A lysine on a strand, two places along from a tyrosine, marks this site on a WYL domain-containing protein from Companilactobacillus. Its tip offers a charge and its stem a surface for packing.

Target: MQKIQNDYEKNYHDIKFECTLTKLGVELFYKNNYPNMYLKKVNKVYYLYGGYNQEEFDYMVQYLITLGNNVKINYPQELKDAYLAELKRIIAQY

Starting antibody Fv: VH: EVQLVESGGGLIQPGGSLRLSCAASGLTSGLLISSWVRQAPGKGLEWVSVLLLSGLALYAGSVKGRFTISRDNSKNTLYLQMNSLRAEDTAVYYCARERANPPLWVWGQGTTVTVSS VL: DIQMTQSPSSLSASVGDRVTITCRASQSVYNYLNWYQQKPGKAPKLLIYAASNLASGVPSRFSGSGSGTDFTLTISSLQPEDFATYYCQQTYYLDNMTFGPGTKVDIK

All structures and binding effects here are model predictions, and experiments might show otherwise. Numbering is sequential along each chain. Binder residues are marked VH or VL, and unmarked residues belong to the target.

Initially, that lysine, Lys40, forms a salt bridge with VH Glu98, while VL Tyr92 and VL Leu94 make backbone hydrogen bonds with Lys41. Each candidate derives from the parent, the best design so far.

The first candidate, VH p.Asn101Leu with VL p.Leu94Asp, is predicted to weaken binding greatly. VH Leu101 still lies against His13 and Asn36 but loses the backbone hydrogen bond to Tyr38. VL Asp94 keeps its backbone pairing but gives up Val42, a nonpolar neighbor that probably suits leucine better.

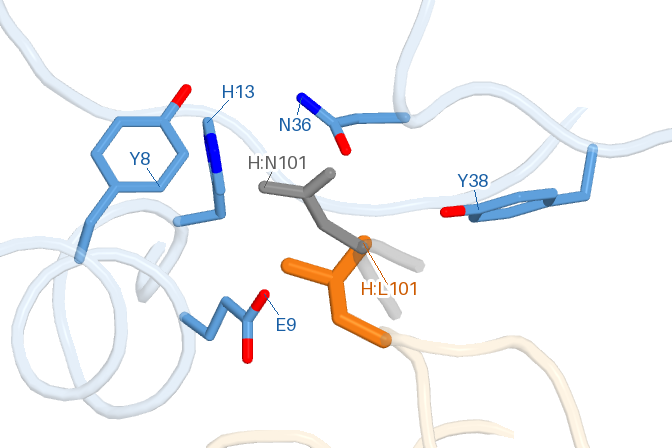
VH p.Asn101Leu near target His13, Asn36 and Tyr38, with the old side chain gray, the new one orange and the target blue. Only one of the repeated predictions is pictured each time, with dashes for its possible hydrogen bonds; the discussion ignores those that don't recur across predictions.

Combining VH p.Leu32Val with VL p.Tyr32Trp is computed to be favorable. The smaller VH Val32 keeps Lys16 and exchanges Tyr38 for Tyr49. VL Trp32 trades the tyrosine's contacts with Leu39 for packing against Lys40 and retains Tyr38, plausibly a good use of its broader ring. VH Leu53 also gains Phe17 and a backbone hydrogen bond to Glu18. Both edits carry forward.

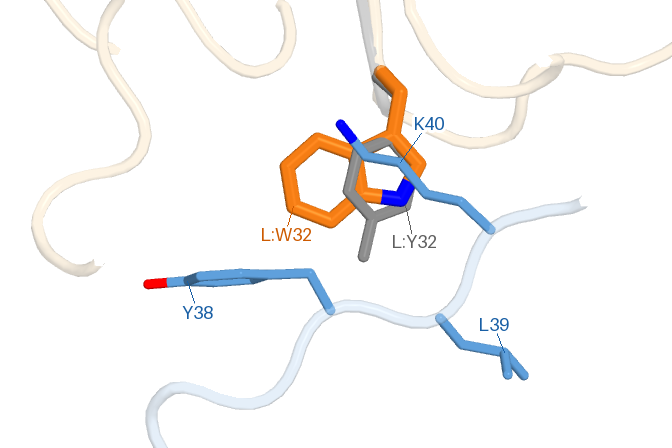
VL p.Tyr32Trp beside target Tyr38, Leu39 and Lys40, with the old binder overlaid on the new pose.

With VH p.Leu56Phe and VL p.Leu94Asn, predicted affinity is much lower. The model finds no reliable placement. In the parent, VH Leu56 only grazes Val42 and Tyr47, whereas VL Leu94 rests against Lys40 and Val42, so lost nonpolar packing is one possible cause.

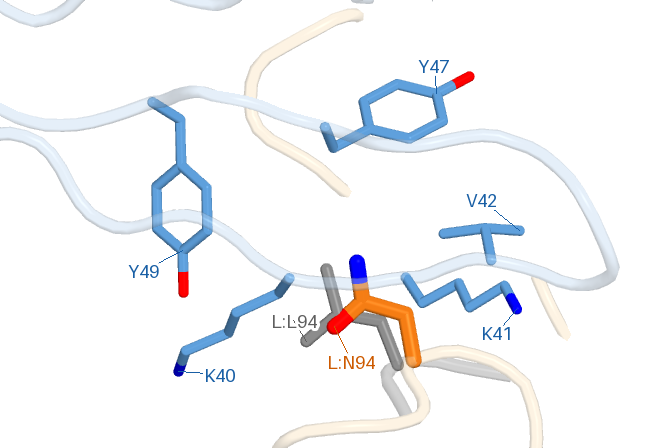
VL p.Leu94Asn, overlaid on the parent's pose near target Lys40, Lys41 and Val42.

The candidate bearing VH p.Ser54Arg and VL p.Tyr92Asp is far less likely to bind, by the model. Its pose is uncertain, but the edits remove a serine that hydrogen-bonds to Glu18 and a ring that covers Lys40 and Lys41. Complementary charges apparently do not replace those interactions.

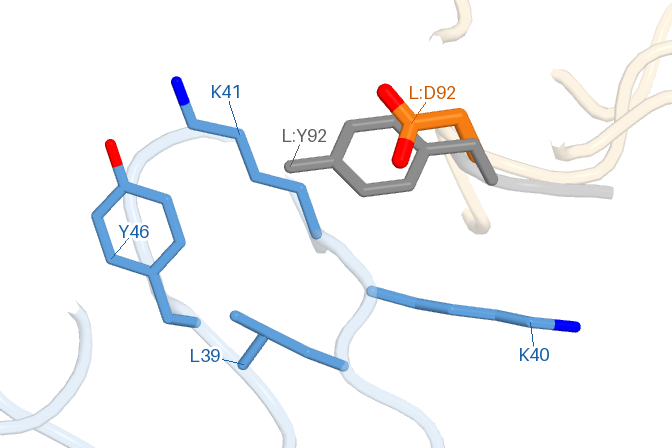
VL p.Tyr92Asp, overlaid on the parent's pose near target Lys40 and Lys41.

Together, VL p.Trp32Tyr and VL p.Tyr92Phe are predicted to diminish binding. VL Tyr32 recovers Leu39 but leaves Lys40, while VL Phe92 keeps its backbone pairing and adds Leu39 and Tyr46. VH Glu98 loses its hydrogen bond and packing with Tyr49. The added contacts seem not to repay the losses.

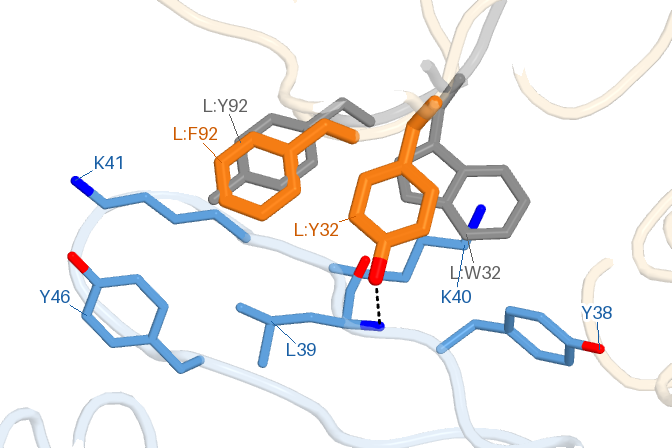
VL p.Tyr92Phe and VL p.Trp32Tyr beside target Tyr38, Leu39, Lys40 and Lys41.

Predicted affinity is higher after VH p.Ala100Leu and VL p.Asn53Arg. VH Leu100 replaces a backbone hydrogen bond to Tyr38 with packing against Tyr38 and Gly50, and VL Leu94 now reaches Tyr49. Neither residue at VL 53 steadily touches the target, so the leucine's added nonpolar surface is the likelier cause, though it is not tested alone. This candidate becomes the parent.

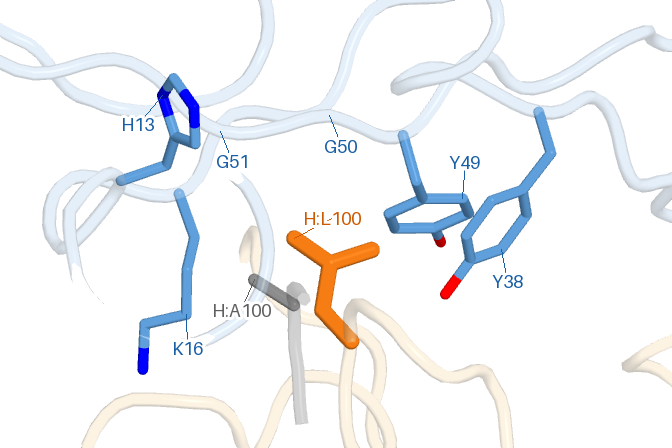
VH p.Ala100Leu among target Tyr38, Tyr49 and Gly50.

The pair VH p.Ser29Arg and VH p.Leu52Met is computed to be unfavorable. VH Arg29 exchanges a backbone hydrogen bond to Lys16 for a salt bridge with Asp14, and VH Met52 adds Val42 to its Tyr47 contact. Packing lost elsewhere, at Lys40, Asn74 and between VL Leu94 and Tyr49, may outweigh these gains.

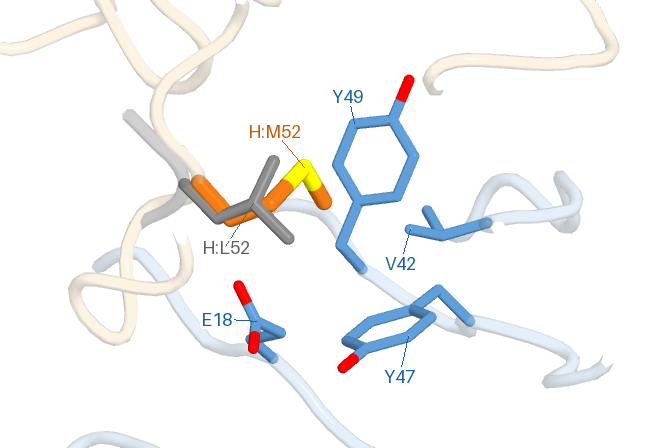
VH p.Leu52Met beside target Val42 and Tyr47.

Introducing VH p.Asn101Asp and VL p.Tyr30Asp is predicted to strengthen binding. Where the asparagine only brushes Asn36 and Tyr38, VH Asp101 forms a salt bridge with Lys16 and a hydrogen bond to Tyr38. VL Asp30 makes just a glancing contact where the tyrosine has no steady one, so the new charge pair probably matters more. VL Thr91 also gains a hydrogen bond to Lys40. Both edits are kept.

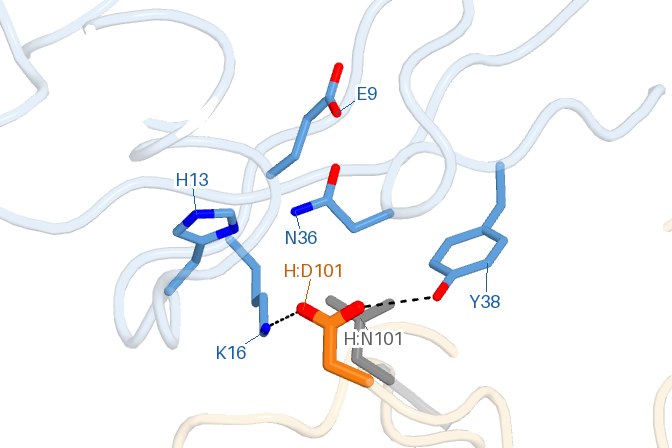
VH p.Asn101Asp near target Lys16, Asn36 and Tyr38.

For VH p.Leu52Lys with VL p.Thr91Pro, predicted affinity is far lower. No dependable pose emerges. Lysine puts a charge where leucine meets Tyr47, and proline constrains the backbone while removing the hydroxyl that bonds to Lys40. Either could be responsible.

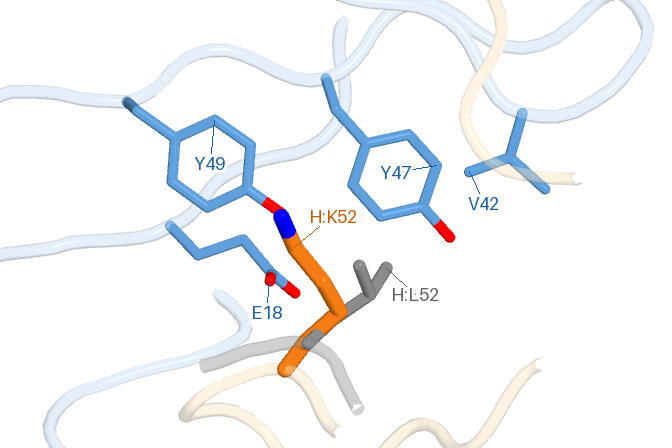
VH p.Leu52Lys, overlaid on the parent's pose near target Val42, Tyr47 and Tyr49.

A candidate with VH p.Val32Phe and VL p.Tyr92Thr is less likely to bind, by the model. VH Phe32 keeps Lys16 and reaches Tyr49, but VH Leu100 loses that same tyrosine. VL Thr92 preserves the backbone bond without covering Lys40 and Lys41, which suggests that side-chain packing matters here too.

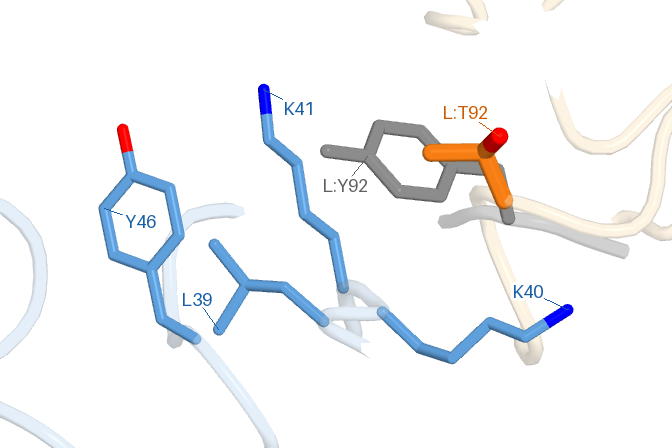
VL p.Tyr92Thr beside target Lys40 and Lys41.

The edits VH p.Leu100Arg and VL p.Tyr92Arg are predicted to diminish binding sharply. VH Arg100 keeps Tyr38 and bonds to the His13 backbone but abandons Lys16 and Tyr49. VL Arg92 loses the ring's packing and brings a positive charge close to Lys41, where repulsion is likely.

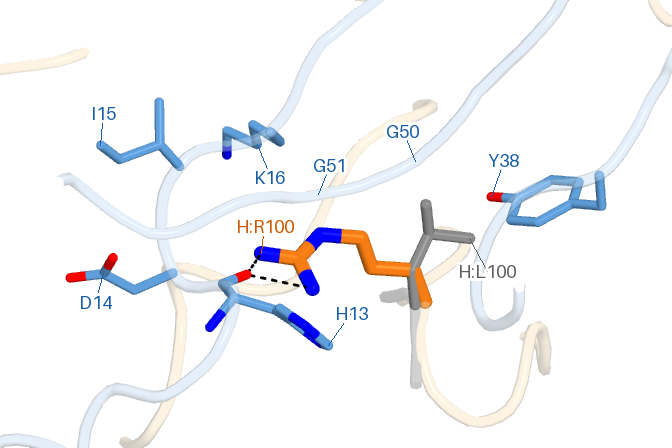
VH p.Leu100Arg among target His13, Lys16 and Tyr38.

With VH p.Leu100Met and VL p.Asp95Gln, predicted affinity is about the same. Methionine, also nonpolar, retains Tyr38 and Tyr49 but not Lys16. VL Gln95 keeps the aspartate's contacts and adds packing and a hydrogen bond with Asn43. The effects may be small or may cancel, and the parent stays.

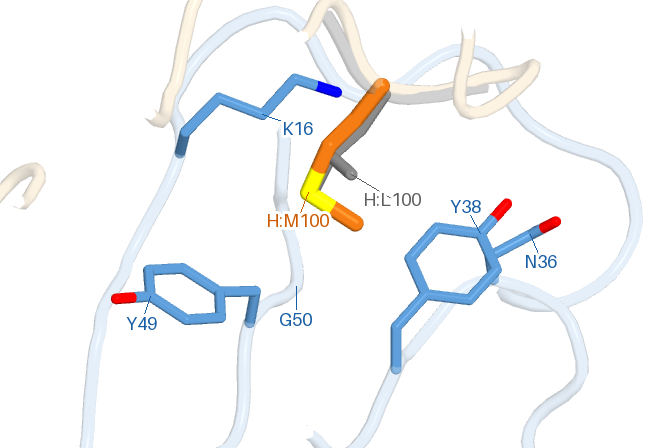
VH p.Leu100Met near target Lys16, Tyr38 and Tyr49.

Pairing VH p.Leu53Tyr with VL p.Tyr93Gln is predicted to weaken binding. VH Tyr53 holds Lys16 and Tyr75 but loses Phe17 and Glu18, and VH Ser54 loses its bonds to Glu18, as though the larger ring displaces the loop. VL Gln93 swaps packing against Lys41 for a hydrogen bond to the Asn43 backbone.

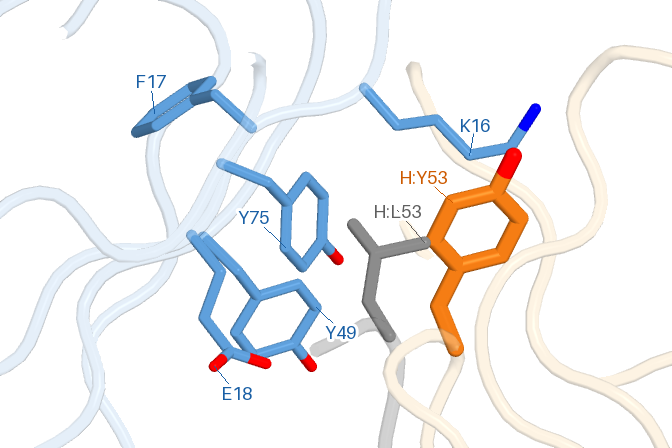
VH p.Leu53Tyr among target Lys16, Phe17, Glu18 and Tyr75.

The combination of VH p.Ser29Asn and VL p.Tyr93Trp is computed to be roughly neutral. Like serine, VH Asn29 only skims Tyr12, Asp14 and Lys16, and either aromatic ring at VL 93 lies against Lys41. Neither edit is kept.

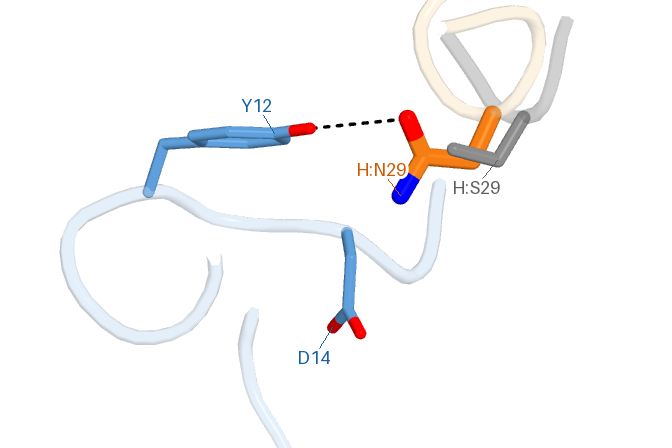
VH p.Ser29Asn near target Tyr12 and Asp14.

After VH p.Ser54Arg and VL p.Tyr92Ser, the candidate is much less likely to bind, by the model. It cannot be placed with confidence. Arginine may be too bulky for the serine's position by Glu18 and Asn74, and VL Ser92 is probably too small to cover Lys40 and Lys41.

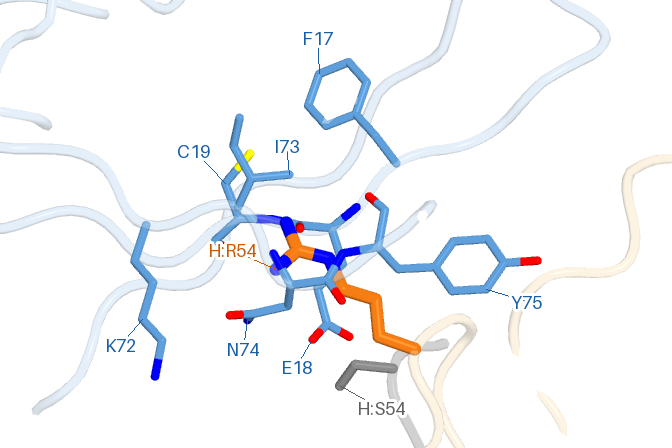
VH p.Ser54Arg, overlaid on the parent's pose near target Glu18 and Asn74.

The adjacent edits VH p.Leu53Thr and VH p.Ser54Leu are computed to be strongly unfavorable. The pose is again unresolved. Threonine offers less nonpolar surface to Phe17 and Tyr75, and leucine lacks the hydroxyl that bonds to Glu18, so both may loosen this loop.

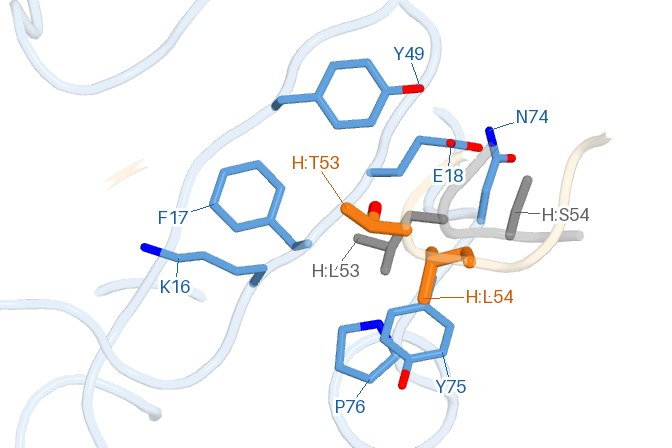
VH p.Leu53Thr and VH p.Ser54Leu, overlaid on the parent's pose near target Phe17, Glu18, Asn74 and Tyr75.

The best design carries p.Leu32Val, p.Ala100Leu and p.Asn101Asp in VH, and p.Tyr30Asp, p.Tyr32Trp and p.Asn53Arg in VL. Its predicted affinity is far higher than the starting design's, and its interface is modelled with confidence.

Final design: VH: EVQLVESGGGLIQPGGSLRLSCAASGLTSGLVISSWVRQAPGKGLEWVSVLLLSGLALYAGSVKGRFTISRDNSKNTLYLQMNSLRAEDTAVYYCARERLDPPLWVWGQGTTVTVSS VL: DIQMTQSPSSLSASVGDRVTITCRASQSVDNWLNWYQQKPGKAPKLLIYAASRLASGVPSRFSGSGSGTDFTLTISSLQPEDFATYYCQQTYYLDNMTFGPGTKVDIK

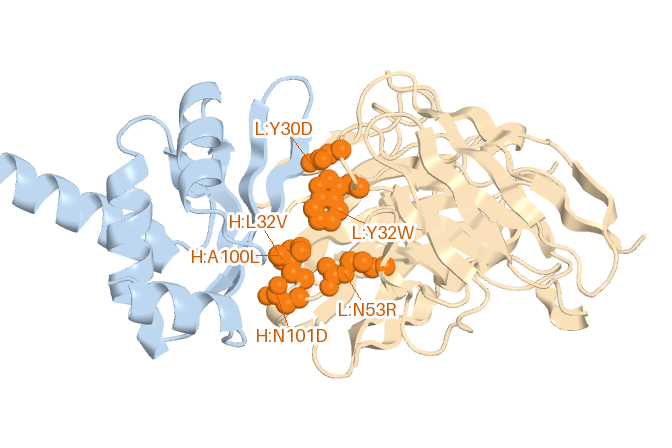
The final complex, with the target pale blue, the binder pale orange and side chains changed from the start as orange spheres.

Because the edits come in pairs, the preferences of single positions are inferences. Around Lys40 and Lys41, the predictions favor tryptophan at VL 32, tyrosine at VL 92, an aromatic ring at VL 93 and leucine at VL 94, with the backbone pairing intact and VH Glu98 and VL Thr91 as polar partners for Lys40. Around Lys16, Tyr38 and Tyr49, they favor a compact VH Val32, leucine or methionine at VH 100 and aspartate at VH 101. Near Tyr47, Phe17 and Glu18, they favor leucines at VH 52 and VH 53 followed by the small, hydrogen-bonding VH Ser54. They disfavor bulk at VH 54, polar replacements for the packing leucines, and new positive charges within the interface of this lysine-rich site.